Side-chain replacements in a minibinder against POP5

The target, the ribonuclease P/MRP protein subunit POP5 from Microsporidia: MVRQKMRYIAVRIRFEKERNISLETSLLPFLKAKLMDDYGVSGLSKAGHLSVVEYMKHCKIALIRCDVSGYKNLLFTLATIGELNGLKCSMSTIWVSGILKKAMKRILKYVNAEKSMAKAMSK

The starting binder, 84 residues long: GRSRLIVTFYRNKEVHMGAIEGFFEYARLRNWTPSMRREREGDKPYAVASPESPDGKNYIELRFMDMSEEDLDEFQRLAERLQQ

Computed backbone of the complex, before any changes:
């Protein structure tokens, strides 16, 4: 039996204008459409069980899962996104891991670093 | 106009190299020629892909921030292998 190998990708999303935007249901269809646009049906198929494992709205970080065979295409597709739901944005990929727990630890580390920087700037 | 992509990394080489491979596959599917370019001597290099006609106005750039010299060397070697 061969187990499917997955990649977990943590992405920080920044919007040009500060907004409370819910992406829990819209991000995945958008990613699938853009992968299709960039790589065709074959490229989308390589992503396999593509899913948004979690969208942390308070820090605007998405945790995305895909098959190992398609994660490199996804990394490039993510880098090309400049707009979501009509709002200008940018995406910064923080981390890639084959292990969910390690990806979550890096997200927490990233969030804590952002909080520390924000406190320092407000003084 | 020029299209430009900037991928910001938190010192994760797998993200850098993965995105480069995705970029080259994107270019390959379009029969675009990828190459390395510098704005000026001493600047960090970046990847560009465009139609075979170099006069074309349509192209795409992939720029990486926070890349080490070792990462840049590996990027160059990968780019050369993928162009064969």
């Amino acid at each position: 039996m061969v187990r499917q190998k997955m990649r977990y990708i943590a992405v920080r999303i920044r919007f040009e204008k500060e907004r409370n935007i819910s992406l829990e249901t819209s991000l995945l269809p958008f990613l699938k459409a853009k992968l299709m646009d960039d790589y065709g049906v074959s490229g989308l198929s390589k992503a396999g069980h593509l899913s948004v494992v979690e969208y942390m709205k308070h820090c605007k970080i998405a945790l995305i899962r895909c098959d190992v065979s398609g994660y490199k295409n996804l990394l490039f597709t993510l880098a090309t996104i400049g707009e979501l739901n009509g709002l200008k944005c940018s995406m910064s990929t923080i981390w890639v891991s084959g292990i969910l727990k390690k990806a979550m630890k890096r997200i927490l580390k990233y969030v804590n670093a952002e909080k520390s920087m924000a406190k320092a700037m407000s003084k | 106009g020029r299209s430009r992509l900037i991928v910001t990394f938190y010192r994760n080489k797998e993200v850098h190299m993965g995105a480069i491979e995705g970029f080259f596959e994107y270019a390959r599917l379009r029969n675009w020629t990828p190459s390395m370019r510098r704005e000026r001597e001493g600047d960090k290099p970046y990847a560009v892909a465009s139609p075979e006609s170099p006069d074309g106005k349509n192209y795409i750039e992939l720029r990486f921030m926070d890349m080490s010299e070792e990462d840049l060397d590996e990027f160059q070697r990968l780019a050369e292998r993928l162009q064969q």

The site took in the target's helical residues D37 to Y39, K46, K72, N73, L75, F76, A79 and T80, and a strand from T93 to V96. The binder met it mainly with its first helix, helped by its strands. All structures and binding effects here, however plausible, were computed and not measured. Each variant was built on the reference, the best design up to that point.

We begin with T8Q+G18Y+F23E. The binder's strand residue T8 had no lasting contact; in its first helix, G18 grazed target K72 and L75, and F23 lay against target F76. Relative to the reference, the trio made the predicted interaction much weaker. No reliable pose emerged. A charge beside F76 or a ring in place of glycine could each have been responsible.

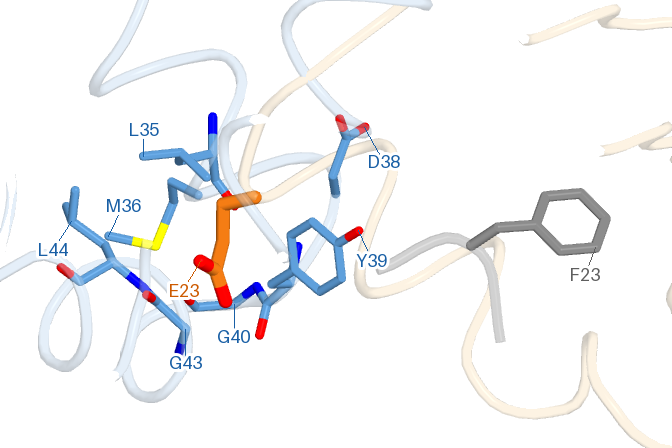
F23E overlaid on the earlier pose near target D38 and Y39, with the old side chain gray, the new one orange and target residues blue. Here and below, any dashes link polar atoms that lie close in one sampled model; the text goes by what most predictions agree on, which may be fewer bonds.

H16S changed a first-helix residue that had no steady hold on the target. Where it was made, predicted affinity slipped sharply. The binder could not be placed with confidence, a result the contacts did not explain.

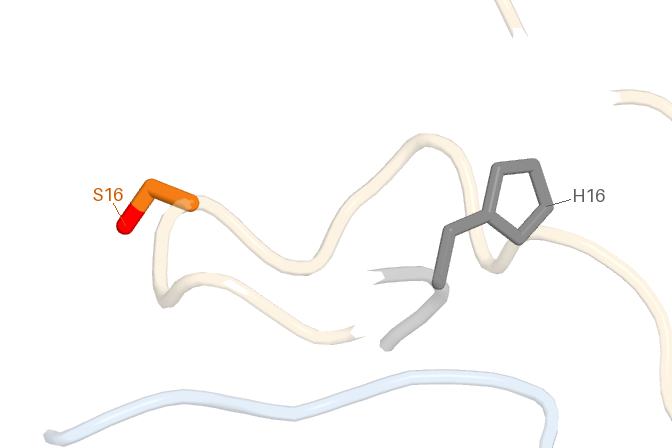
H16S overlaid on the earlier pose, with no target residue close enough to draw.

In L5N+N12F, the binder's strand residue L5 had rested on target T80, and its loop residue N12 on target W95. These replacements greatly weakened predicted binding. No dependable pose was found; lost nonpolar contact or a bulkier loop may have been to blame.

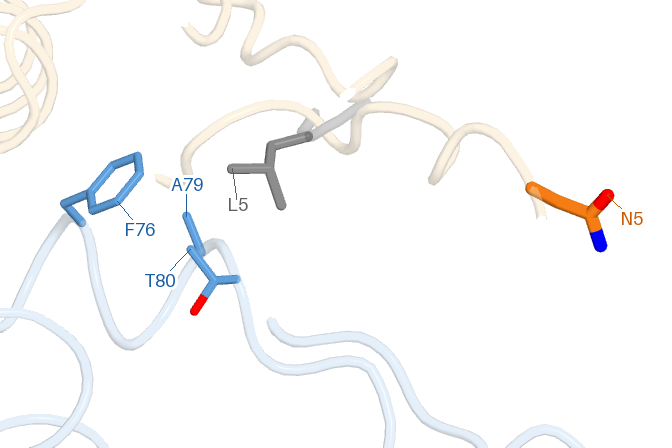
L5N overlaid on the earlier pose beside target F76, A79 and T80.

A19V enlarged a first-helix alanine that brushed target K72, L75 and F76. Once it was made, the predicted interaction was about as strong as before, so the reference stayed. Valine settled against L75 and F76, but binder I60 lost touch with F76, perhaps cancelling the gain.

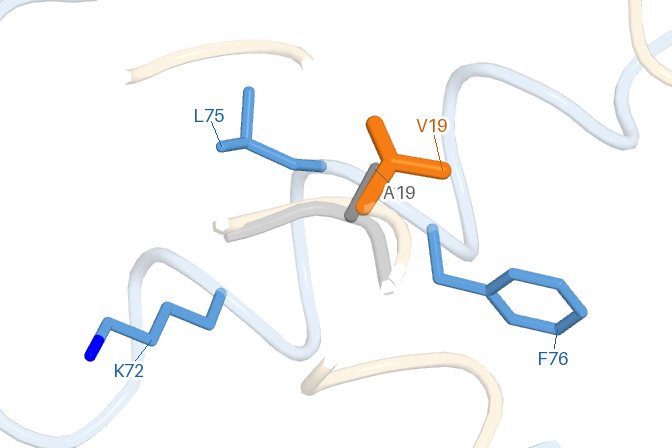
A19V with target K72, L75 and F76.

E21S+Y26L+L29F altered the same helix. Binder E21 had formed a salt bridge with target K72, Y26 had lain across target D38, Y39 and F76, and L29 had met Y39. Owing to these replacements, the modelled complex weakened greatly. It had no trustworthy pose, plausibly because a charge pair and a broad aromatic contact went together.

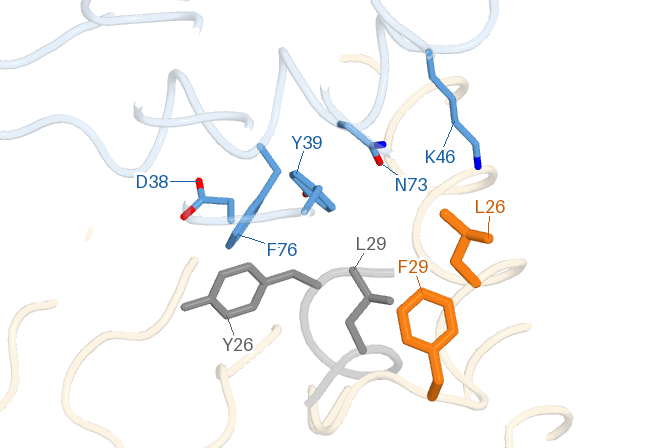
Y26L and L29F overlaid on the earlier pose near target D38, Y39 and F76.

F23I exchanged the binder ring that lay on target F76 for a branched aliphatic side chain. Relative to the reference, it made the predicted interaction far weaker. The pose became uncertain. Isoleucine branches right beside the backbone, which may have suited this helical position poorly.

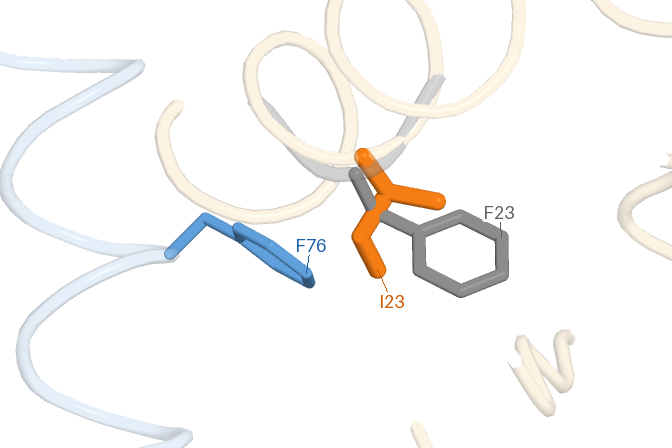
F23I with target F76.

L29A shortened the binder leucine resting on target Y39. Where it was made, predicted affinity slipped. Alanine no longer reached the target, and binder I60 left F76. Binder E25 gained a salt bridge to target K46, apparently too little to repay the lost nonpolar contact.

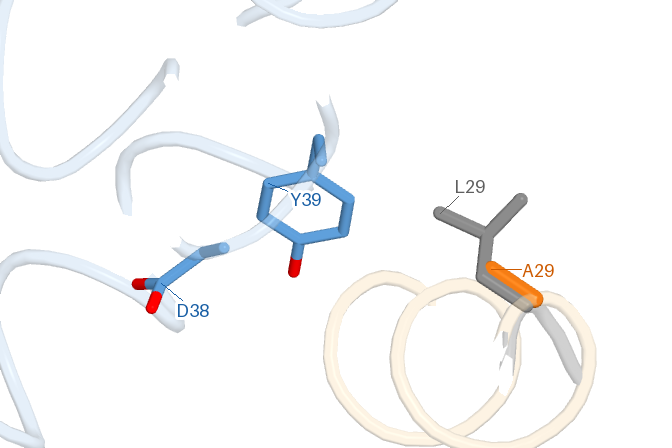
L29A with target D38 and Y39.

A19N put an amide where the binder's alanine had skimmed target K72, L75 and F76. This replacement severely weakened predicted binding and left no credible pose. Since valine had been tolerated, a polar group probably fitted badly against this largely nonpolar patch.

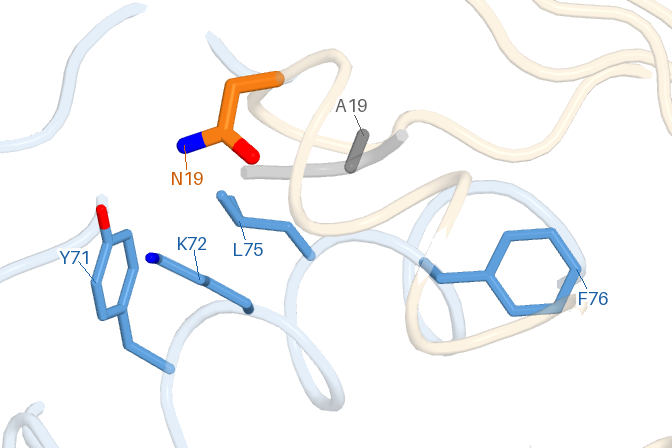
A19N overlaid on the earlier pose near target K72, L75 and F76.

In M17K+F23L+D71V, only binder F23 had a steady partner, target F76; M17 in the first helix and D71 in the second had none. Once these were made, the predicted interaction was strengthened, and this variant became the reference. Leucine kept the F76 contact, while the other two stayed off the target. Its shape may have fitted where isoleucine's had not, though no one replacement could be credited.

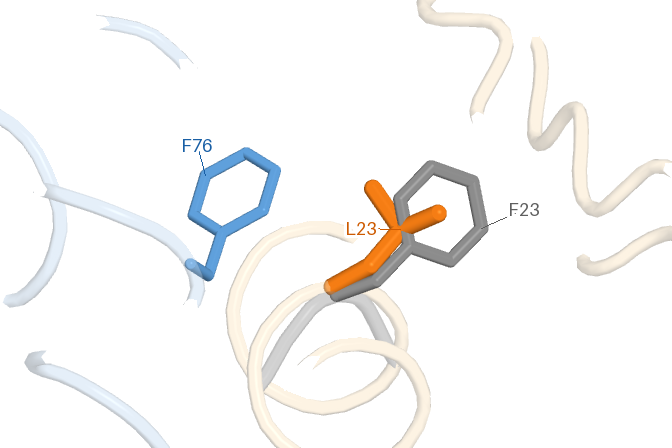
F23L with target F76.

E21Q+L23F+R30W touched the binder's salt bridge to target K72, its leucine on F76, and R30, which hydrogen-bonded to the backbone of target D37 and D38. Owing to these replacements, the modelled complex weakened drastically and had no well-defined pose. Phenylalanine had been accommodated at 23 before, so suspicion fell more on the two lost charges.

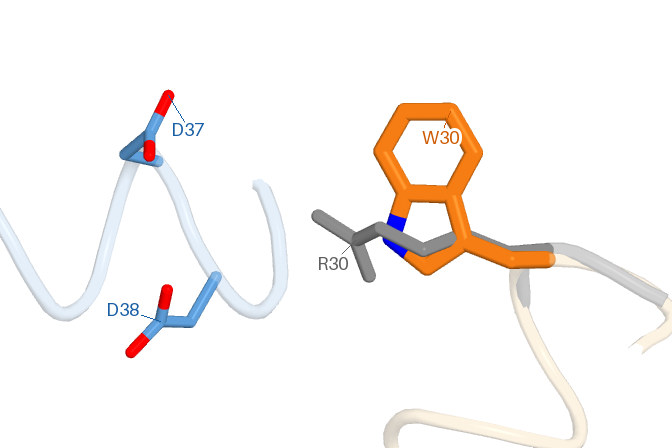
R30W overlaid on the earlier pose beside target D37 and D38.

P51M replaced a proline in the binder's third strand that had no regular target contact. Relative to the reference, it made the predicted interaction stronger, and it was carried forward. Methionine reached target F76, probably adding to the nonpolar cluster around that ring. Removing proline may also have helped the strand.

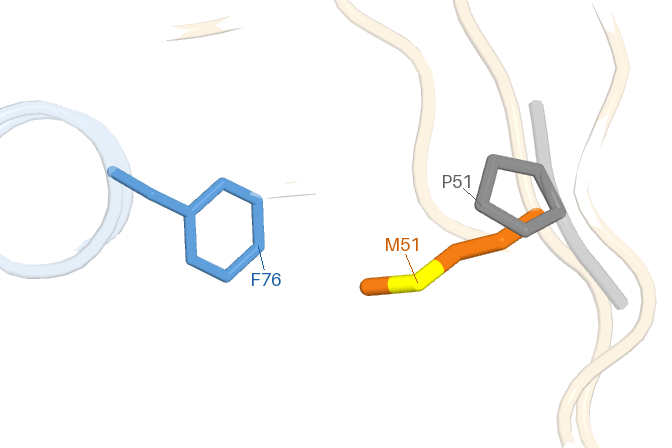
P51M with target F76.

In L5T+E14P+E25D, binder L5 had leaned on target T80, and E25 on Y39, while E14 in the first helix had no steady partner in this reference. Where these were made, predicted affinity was roughly preserved, and the reference stayed. D25 formed a salt bridge with target K46 and a hydrogen bond with N73. That may have offset the losses: T5 held nothing, nor did P14, and binder N12 and V15 left target W95.

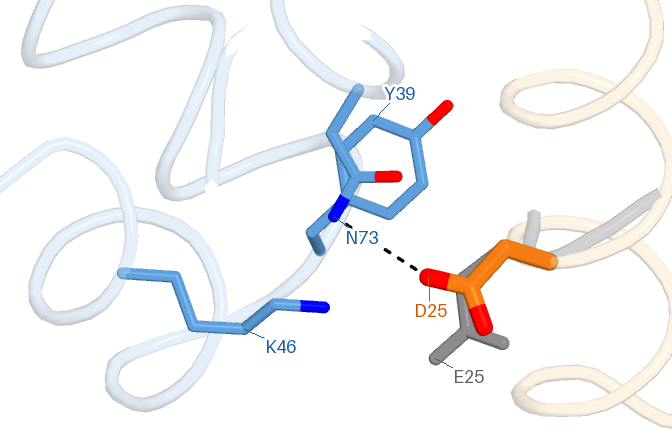
E25D with target Y39, K46 and N73.

A19F+Y26N changed the binder alanine that grazed target L75 and F76, and the tyrosine spanning D38, Y39 and F76. The pair greatly weakened predicted binding. The binder took a different pose, with F19 on target Y110 and E114, and N26 just brushing M121. Crowding at 19 and the missing ring at 26 could both have dislodged it.

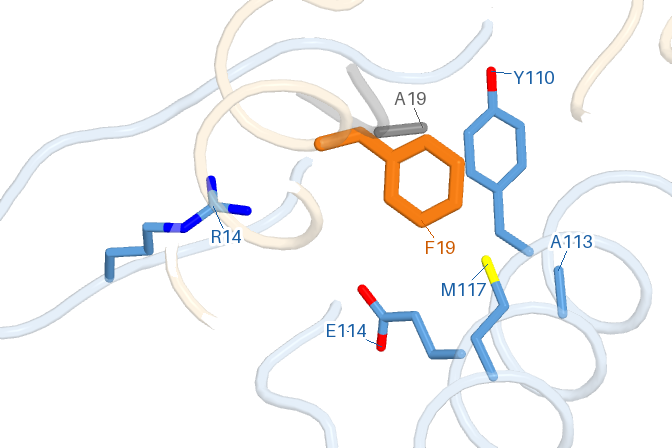
A19F near target Y110 and E114, with the old binder overlaid on the new pose.

A19M+Y26I gave those same two residues, with the same prior contacts, aliphatic side chains. Once they were made, the predicted interaction was badly undermined. M19 met target L75 and A79, and I26 kept the tyrosine's partners; binder E25 paired with target K46, while V15 lost W95. These contacts hardly explained so large a drop.

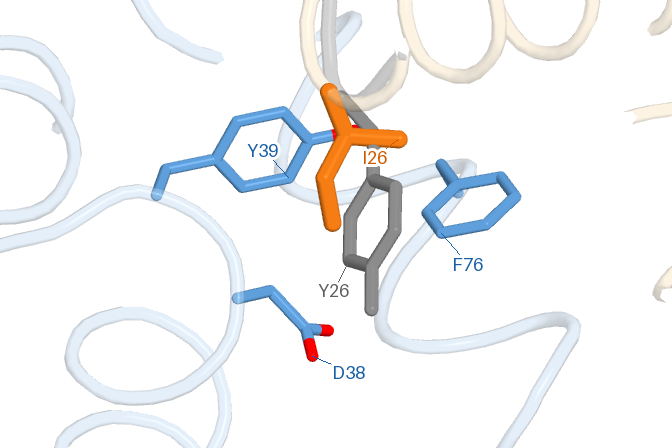
Y26I with target D38, Y39 and F76.

L23R+E25Q+L29K replaced the binder's leucine on target F76 and two residues lying on Y39. Owing to this set, the modelled complex weakened steeply, with no convincing pose. Positive charges probably made poor substitutes for leucines against aromatic rings, especially with target lysines nearby.

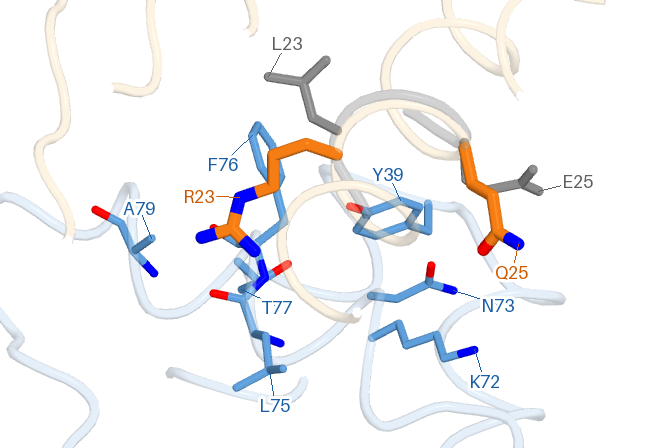
L23R and E25Q overlaid on the earlier pose near target Y39, K72 and F76.

In F9A+E14K+L29Y, the binder's strand residue F9 had by now been resting on target A79, E14 was free, and L29 met Y39. Relative to the reference, these made the predicted interaction weaker. A9 lost contact, K14 only skimmed target Y71, L75 and V96, and Y29 stayed on Y39. Hydrogen bonds from binder N12 and R30 to the backbone of target I94 and D38 also disappeared, so the cost was probably shared.

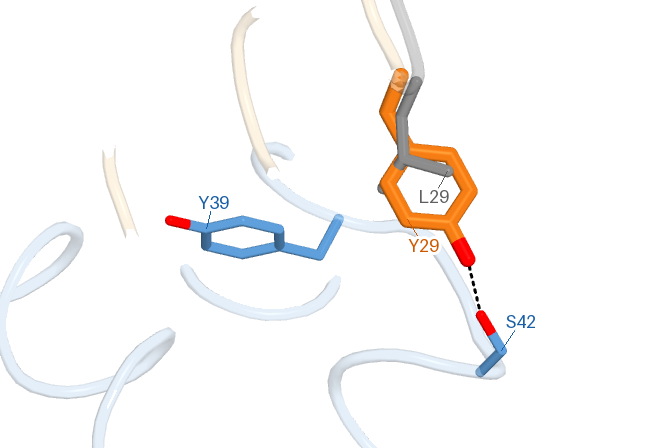
L29Y with target Y39 and S42.

G22V+E25M+Y26E changed three binder residues around target Y39: G22 hydrogen-bonded to it through the backbone, E25 lay against it, and Y26 covered it along with D38 and F76. Where these were made, predicted affinity plunged. No secure pose remained. Valine may have blocked the close approach that glycine allowed, and glutamate may have repelled D38.

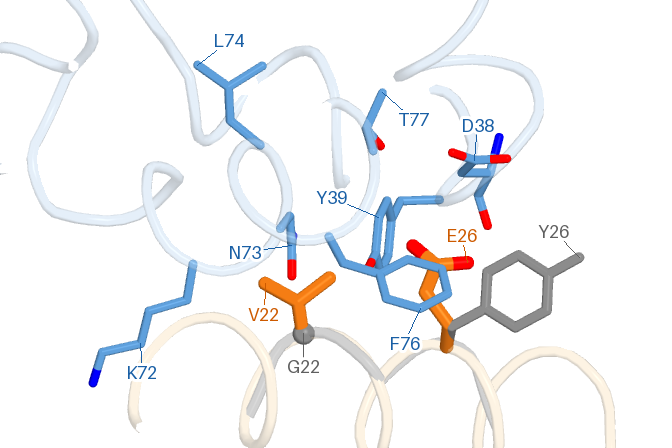
G22V and Y26E overlaid on the earlier pose near target D38, Y39 and F76.

Y10R+H16S involved the binder's first strand and first helix, at residues with no persistent target contact. The pair strengthened predicted binding and became the reference. Neither new residue held the target, and binder N12 stopped resting on W95, so the contacts offered no explanation. H16S alone had been very damaging in the starting design, suggesting that its effect depended on the surrounding sequence.

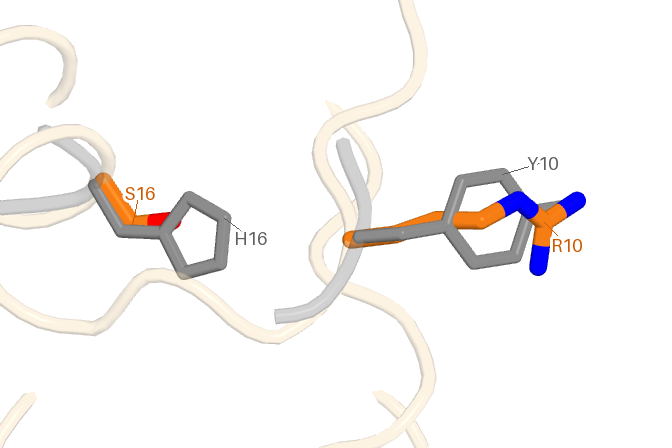
Y10R and H16S, with no target residue close enough to draw.

In V7F+A19D+E21S, the binder's strand residue V7 had sat on target A79, A19 had grazed L75 and F76, and E21 had paired with K72. Once these were made, the predicted interaction was severely undermined, and the pose could not be trusted. Extra bulk, a charge on the nonpolar patch and the lost salt bridge were all plausible causes.

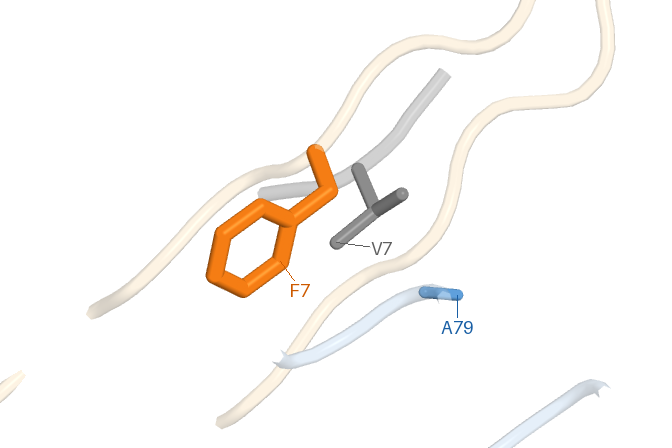
V7F overlaid on the earlier pose beside target A79.

The best design overall therefore carried Y10R+H16S+M17K+F23L+P51M+D71V. It had a confidently modelled interface and was predicted to bind far better than the start.

Its sequence: GRSRLIVTFRRNKEVSKGAIEGLFEYARLRNWTPSMRREREGDKPYAVASMESPDGKNYIELRFMDMSEEVLDEFQRLAERLQQ

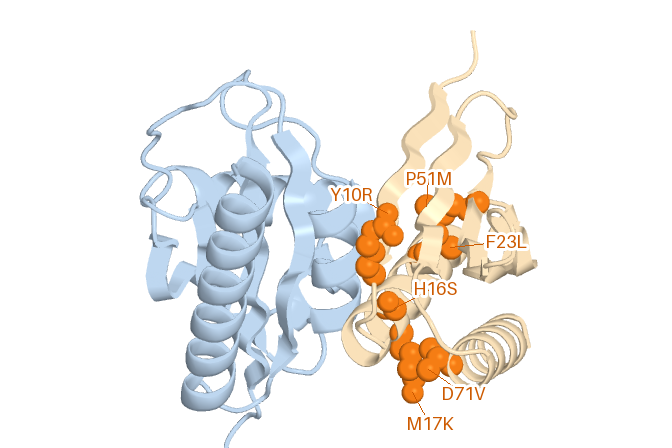
The whole final complex, with the target pale blue, the binder pale orange and side chains that differ from the start as orange spheres.

What the predictions favored, above all, was a nonpolar cluster around target F76, made of binder L23, Y26, M51, I60 and L62, with methionine at 51 the one gain traced to a single replacement. Binder L5, V7 and F9 covered target T80 and A79, while V15 and N12 held the target's strand. Target Y39 appeared to want glycine at binder position 22, tyrosine at 26 and a side chain of leucine's reach at 29. Binder E21 against target K72 and R30 against the backbone of D37 and D38 also looked worth keeping, although these, like G22 and Y26, were only ever changed in combination.

The predictions favored keeping binder position 19 small and nonpolar, alanine or valine. They argued against isoleucine at 23 and alanine at 29, and, less directly, against charges facing the target's aromatic patch. An added salt bridge to target K46 never came with a net predicted gain.